# Mutations at an antibody interface with Pcc1

The target was the archaeal transcription factor Pcc1: MSQNNSFSIKSIIELQFKTSQIRDISYNSFLPEFTKLQTKRSEVYMEKKDDSTIVFKIKSNDITAFRASINEIISFGKVIDNTLRIVDNS

The starting antibody Fv, numbered sequentially along each chain, was: VH: QVQLVESGGGLVQPGGSLRLSCAASGFTSVGGYRSWVRQAPGKGLEWVSAISYSGSSIYYADSVKGRFTISRDNSKNTLYLQMNSLRAEDTAVYYCARDIYDEVDPTGLDVWGQGTLVTVSS VL: QSALTQPASVSGSPGQSITISCTGTSSDVGSYKYISWYQQHPGKAPKLMIYGVSTRPSGVSNRFSGSKSGNTASLTISGLQAGDEADYYCSSTDEDSAVTVFGTGTKVEIK

Modelled complex:
Amino acid sequence: MSQNNSFSIKSIIELQFKTSQIRDISYNSFLPEFTKLQTKRSEVYMEKKDDSTIVFKIKSNDITAFRASINEIISFGKVIDNTLRIVDNS
Amino acid sequence: QVQLVESGGGLVQPGGSLRLSCAASGFTSVGGYRSWVRQAPGKGLEWVSAISYSGSSIYYADSVKGRFTISRDNSKNTLYLQMNSLRAEDTAVYYCARDIYDEVDPTGLDVWGQGTLVTVSS
Amino acid sequence: QSALTQPASVSGSPGQSITISCTGTSSDVGSYKYISWYQQHPGKAPKLMIYGVSTRPSGVSNRFSGSKSGNTASLTISGLQAGDEADYYCSSTDEDSAVTVFGTGTKVEIK
């Protein structure tokens, strides 16, 4: 476990979507997975922004906690991307 | 059009217990802290407790430590305050509230419920 | 926990500007980095007027402005109107824990 650190990592990730409908579907798909982004060492906040954006706001106590949160967001982004490709090919 | 609605207030004797609930709806966001704030009749606002989304960070005002327990059920979007060993000075309207974020920092309370009255009296 | 000190009341005439001060007396919570201000009419829940020292939430009139100098935060209400009569509270929020300390409250009166 990390001790109280001399630094924290603060990051903001914006996902831009082509339409507000795709953004809303993606946001609702993120909700069940959202708990996986949270740890004792990492707090994550997610919100809808504007018509077409999802914003993640992340405060992590160390780089390992930060990487874990980022990896979860990337993994879910891949699921969304695969789903969108299936819709486009139909 | 986030809404917070408290419930569970009422009249209780000193030494008694009460559990408050706060239901949330209309969110365009998820995560972040939730807080309880109270206001005794004719008095000012007093922060009571806050809890992080995961529940891993929990904080209490000194006046309630050891007697009150905050918790949340994220699957129901509900915040709780278990109040034990109640005293006359705990008489207040109890509000739940949501933090607003400036970048990644919680910086104030932007959504408040209407409050629920707790009266501790013999 | 220590409260932030505010004047008990401040008064002004319609159209004038008033300023409410908010000064720390002691604190085990973080700094005065994040100050917020709340307006409360009788029988109503508080309403956030300013957060992050000087940021107005959507829907709050630009007549309300916040600032901070040293260990004192200030709320200024310009163009004072009858609807501004209310109690006003400052608060300090710790950026890591969300632990919050409220001020003692100020009644604003229109004369």

All structures and outcomes described here were predicted by computation, and none was measured in the laboratory.

## CDR-H1 and the light-chain contacts

The first variant combined V to L at heavy position 30 with S to G at heavy position 56, and it ranked lower than the starting design. Heavy V30, in CDR-H1, had rested against target L31 and F34, on a helix, and M46, on a strand. Leucine kept the backbone hydrogen bond to target M46 but no longer packed against that residue, while glycine gave up the serine's contact with target K40. Either loss could have contributed.

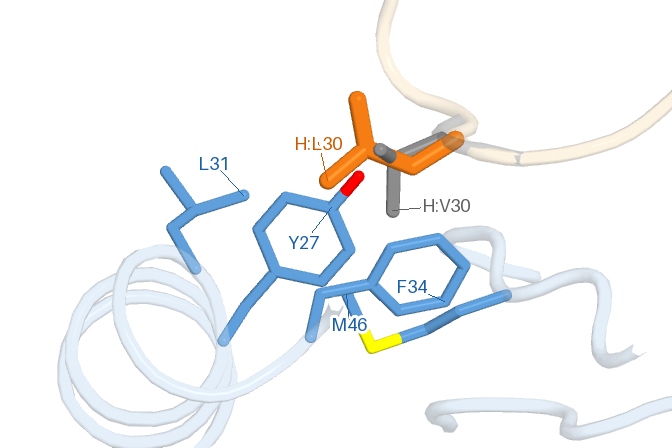
V to L at heavy position 30, with the old side chain in gray, the new one in orange and target Y27, L31, F34 and M46 in blue. Dashes in these pictures mark polar contacts in a single prediction; the text counts only contacts that most of the models share.

With V to I at heavy position 30, the ranking was about the same. Isoleucine, which like valine branches at the beta carbon, preserved the packing on target L31, F34 and M46 and the backbone hydrogen bond. Heavy S56 lost its contact with target K40, apparently at little cost. The starting sequence remained the working design.

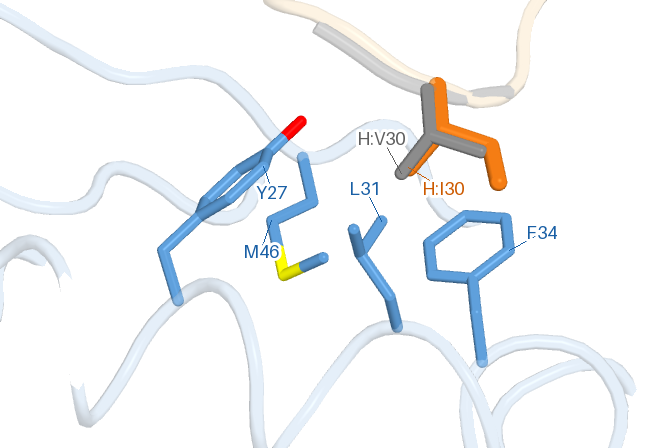
V to I at heavy position 30, beside target Y27, L31, F34 and M46.

Mutating D to E at light position 96 left the ranking essentially unchanged, and the aspartate was retained. It had formed a salt bridge from CDR-L3 to target K59, which the longer glutamate only grazed. This particular bridge therefore seemed to matter little.

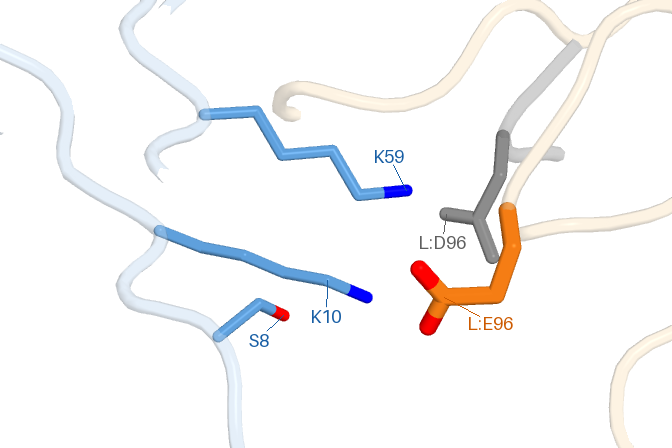
D to E at light position 96, near target S8, K10 and K59.

On its own, V to L at heavy position 30 ranked lower. Packing against target M46 again disappeared while the backbone hydrogen bond survived. Because isoleucine is the same size and had been tolerated, the likely explanation was shape: leucine branches farther from the backbone and seemed to fit this hydrophobic patch less well.

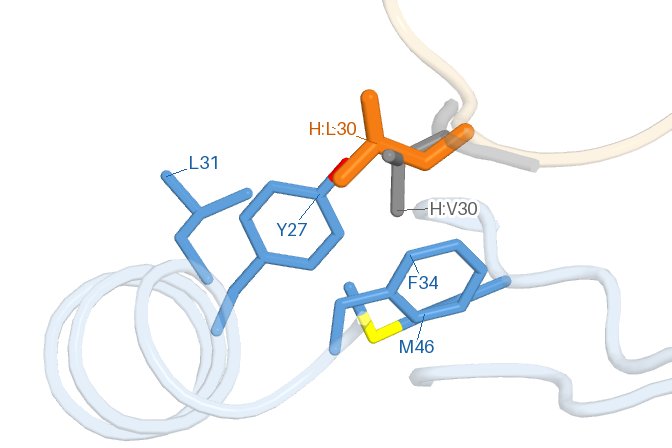
V to L alone at heavy position 30, beside target Y27, L31, F34 and M46.

## CDR-H3 and the target's strands

A variant carrying V to T at heavy position 104 ranked higher and became the working design. Valine, in CDR-H3, had packed against target K10, K57, I58 and K59. Threonine lost the I58 contact, kept the lysines and added a backbone hydrogen bond to K59. It has nearly the shape of valine, and its hydroxyl plausibly suited these polar surroundings better than a methyl group. Elsewhere, heavy T28 gained packing on target K48, and heavy S52 lost its hydrogen bond to target E43.

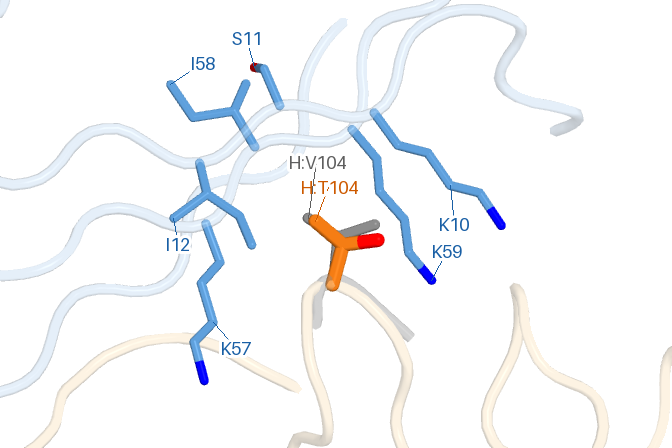
V to T at heavy position 104, among target K10, I12, K57, I58 and K59.

Four heavy-chain mutations were then made together: G to D at position 32, S to P at 56, S to G at 57 and E to I at 103. The variant ranked far lower, and no reliable binding geometry was predicted. Heavy E103 had packed on target I12 and made a backbone hydrogen bond to K57, whereas the other residues had touched the target lightly or not at all. Moving glycine and proline around may have disturbed the loops, but no single cause could be identified.

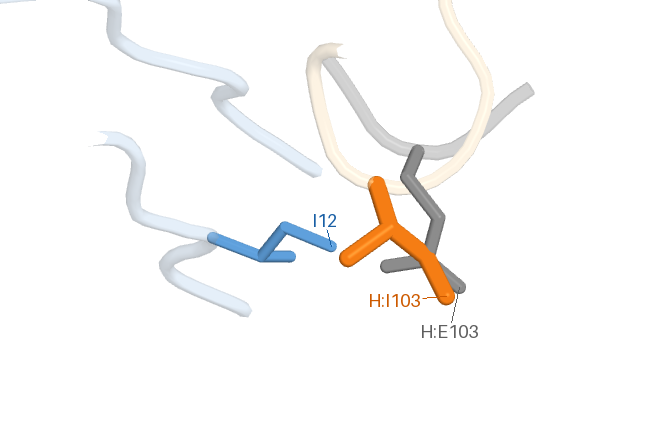
E to I at heavy position 103, next to target I12.

Pairing S to N at heavy position 52 with E to G at heavy position 103 gave a higher-ranking variant, and both mutations were carried forward. Serine had scarcely reached target E43, but the longer asparagine packed against it and formed a hydrogen bond, as an amide readily does with a carboxylate. Glycine lost the contact with target I12 yet kept the backbone hydrogen bond to K57, suggesting that the glutamate side chain was dispensable. Heavy Y101 also gained a backbone hydrogen bond to target K57, and light V99 packed against target Q3. The gain could not be divided between the two mutations.

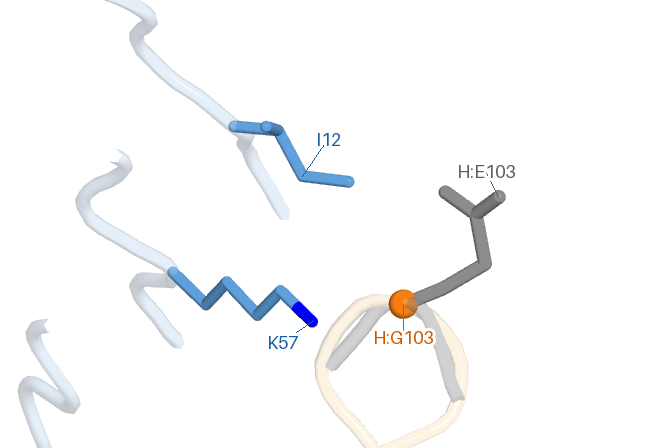
E to G at heavy position 103, with target I12 and K57.

The next variant contained N to S at heavy position 52, Y to F at heavy 53, T to F at heavy 104 and S to T at light 97. It ranked lower. Serine surrendered the hydrogen bond to target E43, while heavy F53 still packed on target F34 and Q38. Heavy F104 spread onto target S11, I12 and I58, but light E95 and D96 lost their salt bridges to target K10, and light position 97 lost contact with target Q3. The bulky ring may have crowded the neighbouring CDR-L3 acids, although its effect was not isolated.

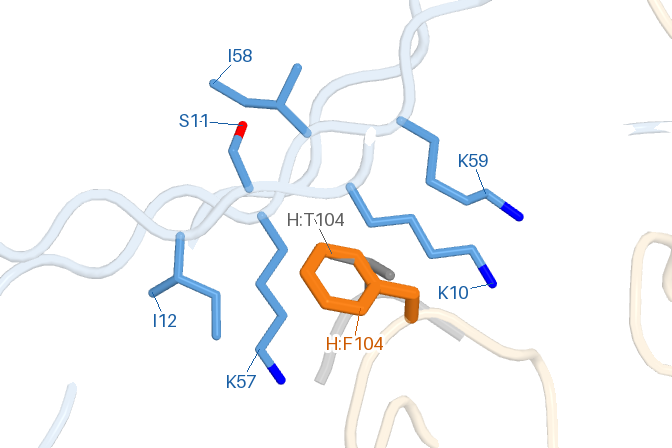
T to F at heavy position 104, among target K10, S11, I12, K57, I58 and K59.

The single mutation T to P at heavy position 104 ranked far lower. The antibody shifted on the target, and proline packed against target Y45, K57 and K59, leaving K10. The backbone hydrogen bonds from heavy position 104 to target K59 and from heavy G103 to target K57 both disappeared. Proline lacks an amide hydrogen and restricts the backbone, so it probably prevented the loop from lying properly along this strand.

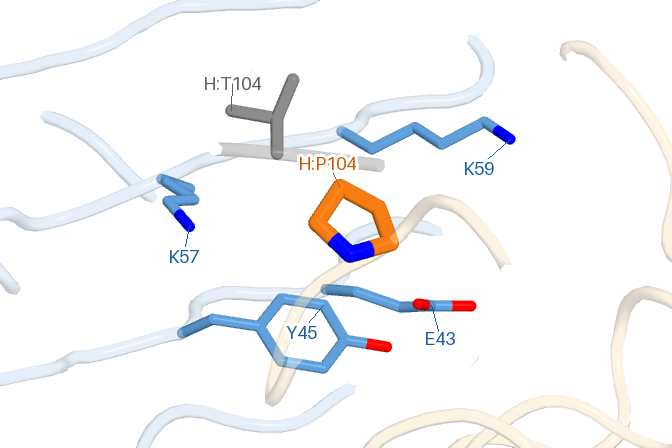
T to P at heavy position 104, with the old binder laid onto the new pose near target E43, Y45, K57 and K59.

## CDR-H2 and its neighbouring loops

A heavy-chain variant with S to D at position 56, S to N at 57, D to V at 99 and Y to L at 101 ranked higher and replaced the working design. Heavy N57 hydrogen-bonded to target E43, where serine had bonded to target N5, so the glutamate now had asparagine partners at both heavy 52 and 57. Heavy L101 kept the packing on target Y45 and exchanged a backbone hydrogen bond to K57 for packing against it. Heavy D56 only brushed target K40, and heavy position 99 made no stable contact before or after. Heavy Y53 gained packing on target T35, while the hydrogen bond from heavy S29 to target Y45 was among the contacts lost. Better engagement of target E43 was a plausible contributor, but no mutation was tested alone.

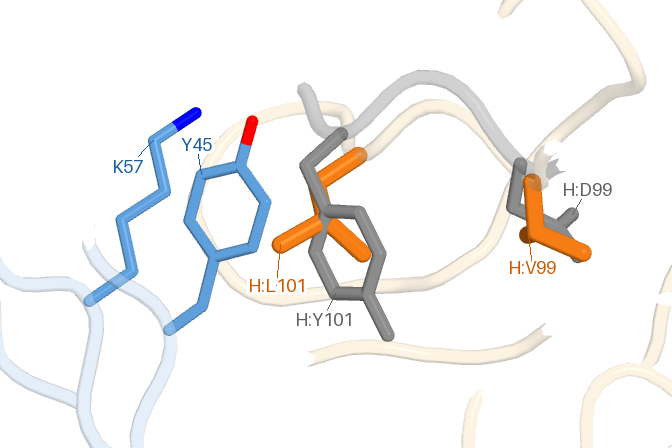
Y to L at heavy position 101 and D to V at heavy position 99, with target Y45 and K57.

Combining G to A at heavy position 31, Y to S at heavy 33, D to P at heavy 56 and N to S at heavy 57 ranked far lower, and the antibody could not be placed with confidence. Heavy N57 had hydrogen-bonded to target E43, while the other residues had made only glancing contacts. Shortening that asparagine or reshaping CDR-H1 and CDR-H2 could each have been responsible.

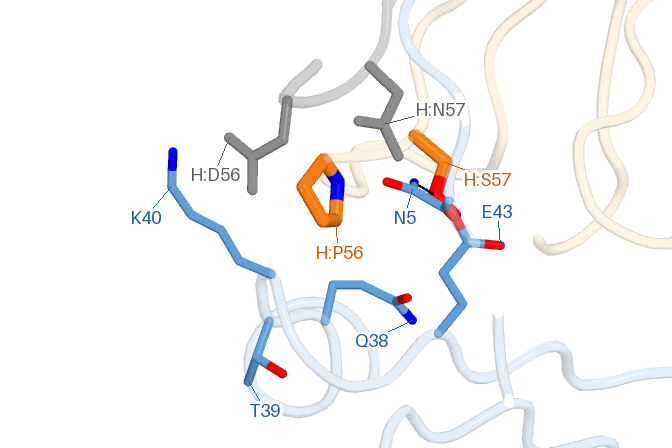
N to S at heavy position 57 and D to P at heavy position 56, near target N5, Q38, K40 and E43.

With N to K at heavy position 52 and D to W at heavy position 105, the variant ranked far lower. Lysine formed a salt bridge with target E43, but the hydrogen bonds from both heavy asparagines were gone. Heavy D105 had formed salt bridges with target K10 and K59, whereas tryptophan merely packed on K10. Removing an acid from between these lysines was probably costly, and the new bridge did not rescue the pair of mutations.

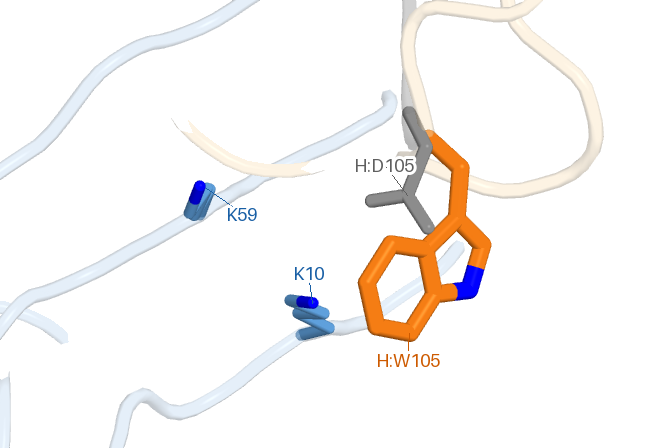
D to W at heavy position 105, beside target K10 and K59.

Mutating N to I at heavy position 52 together with Y to D at heavy position 53 ranked lower. Isoleucine touched target E43 but had no side-chain donor to offer it. The tyrosine had covered target F34, T35 and Q38, and the short, charged aspartate made no stable contact there. CDR-H3 also lost contacts, including the salt bridge from heavy D105 to target K59. Both new residues appeared poorly matched to the surfaces they faced.

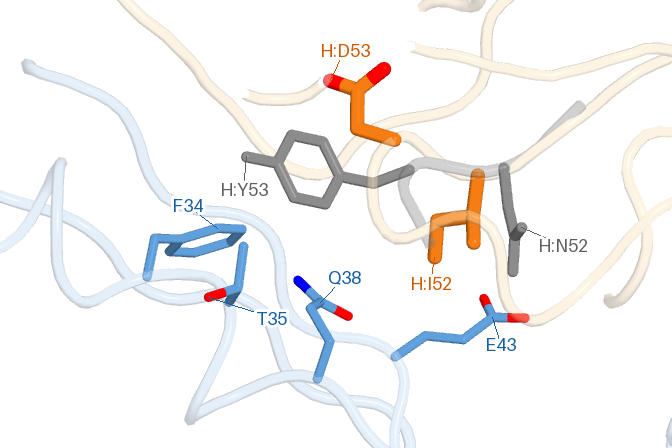
Y to D at heavy position 53 and N to I at heavy position 52, facing target F34, T35, Q38 and E43.

Another heavy-chain variant carried V to L at position 30, G to K at 31, Y to G at 53 and P to G at 106. It ranked far lower and yielded no dependable model of the complex. Leucine had already been unfavourable at heavy position 30, and glycine removed the ring of heavy Y53, so both side chains packing on target F34 were altered. Lysine may also have been too large for the place of heavy G31, close to target F34, V44 and Y45. Heavy P106 had barely met target K59 but may have supported its loop.

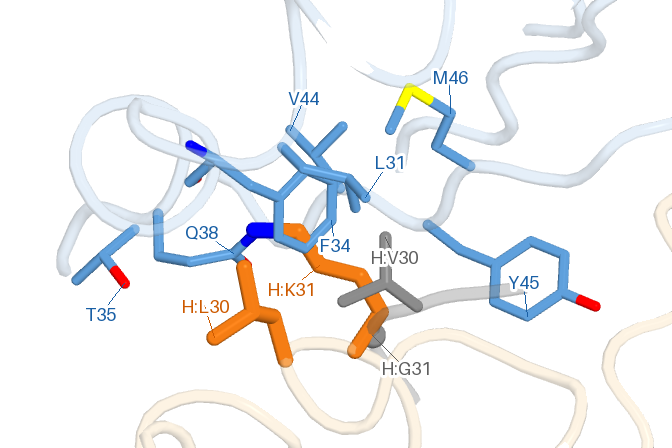
V to L at heavy position 30 and G to K at heavy position 31, with the variant laid onto the earlier design's pose near target L31, F34, V44, Y45 and M46.

## CDR-L1 and the heavy-chain contacts

Replacing Y with N at light position 32 made no appreciable difference to the ranking and was not carried forward. Neither residue made a stable contact from CDR-L1 to the target. Heavy Y53 lost its packing on target T35, a contact that thus appeared to be minor.

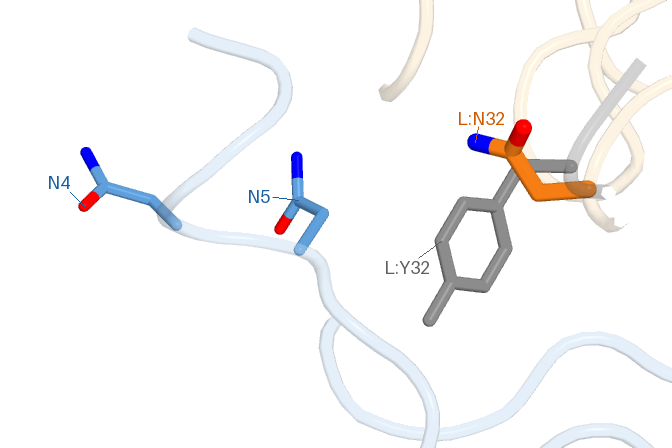
Y to N at light position 32, with target N4 and N5.

The heavy-chain mutations Y to K at position 53, L to Y at 101, T to V at 104 and D to P at 105 together ranked far lower, leaving the binding geometry uncertain. Heavy Y101 and V104 had both been compatible with the starting complex. Suspicion therefore fell more on the loss of the ring beside target F34 and of the acid between target K10 and K59, although neither change was isolated.

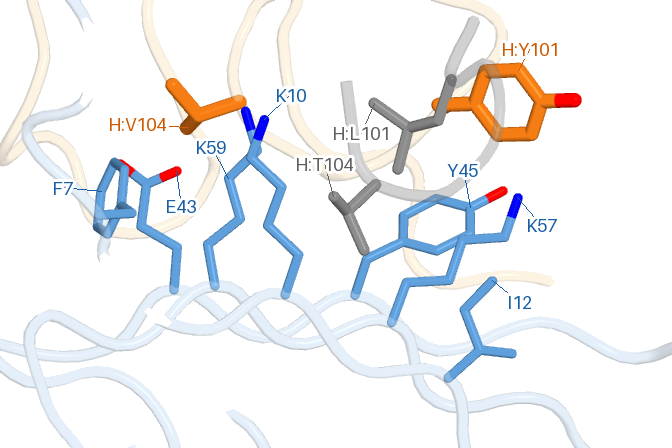
T to V at heavy position 104 and L to Y at heavy position 101, with the variant laid onto the earlier design's pose near target K10, Y45, K57 and K59.

A variant with Y to F at heavy position 53, L to Y at heavy 101, T to G at heavy 104 and S to D at light 31 ranked lower. Heavy F53 kept target F34 and Q38 but lost T35, and heavy Y101 traded packing on target K57 for a backbone hydrogen bond. Light position 31 remained out of steady contact. Heavy G104 only skimmed the strand that threonine had packed against, and heavy G103 lost its hydrogen bond to target K57, suggesting that the loop had become less securely seated.

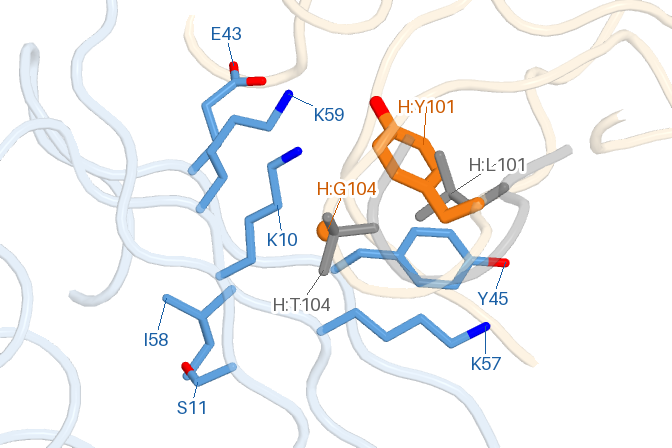
T to G at heavy position 104 and L to Y at heavy position 101, near target K10, Y45, K57, I58 and K59.

## The interface as a whole

The best design was the working design established by the mutations at heavy positions 56, 57, 99 and 101, which also inherited heavy N52, G103 and T104 and kept the original light chain. It ranked far higher than the starting design, and its interface was predicted with confidence.

Its sequence was: VH: QVQLVESGGGLVQPGGSLRLSCAASGFTSVGGYRSWVRQAPGKGLEWVSAINYSGDNIYYADSVKGRFTISRDNSKNTLYLQMNSLRAEDTAVYYCARVILDGTDPTGLDVWGQGTLVTVSS VL: QSALTQPASVSGSPGQSITISCTGTSSDVGSYKYISWYQQHPGKAPKLMIYGVSTRPSGVSNRFSGSKSGNTASLTISGLQAGDEADYYCSSTDEDSAVTVFGTGTKVEIK

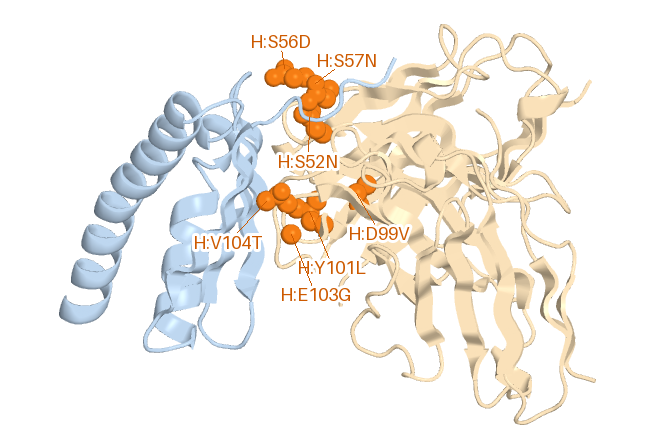
The whole final complex, with the target in pale blue, the binder in pale orange and the side chains that differ from the start as orange spheres.

Against the hydrophobic patch of target L31, F34 and M46, the predictions favoured valine or isoleucine at heavy position 30, alongside backbone hydrogen bonds from heavy T28 and V30 to target K48 and M46. The highest-ranking design also held an aromatic ring at heavy 53 against target F34 and Q38, asparagine donors at heavy 52 and 57 against target E43, and leucine at heavy 101 against target Y45 and K57. Evidence for those choices came only from combined mutations.

At target K10, K57 and K59, the predictions favoured a compact, polar threonine at heavy 104, the only mutation that ranked higher on its own. It was flanked by heavy G103, which bonded to the target through its backbone, and by the acidic heavy D105, with further salt bridges from light E95 and D96.

The clearest choices to avoid were leucine at heavy 30 and proline at heavy 104. With less certainty, the predictions also disfavoured phenylalanine or glycine at heavy 104, loss of the acid at heavy 105 or the ring at heavy 53, and combinations that replaced heavy G31 or G32 or put proline at heavy 56.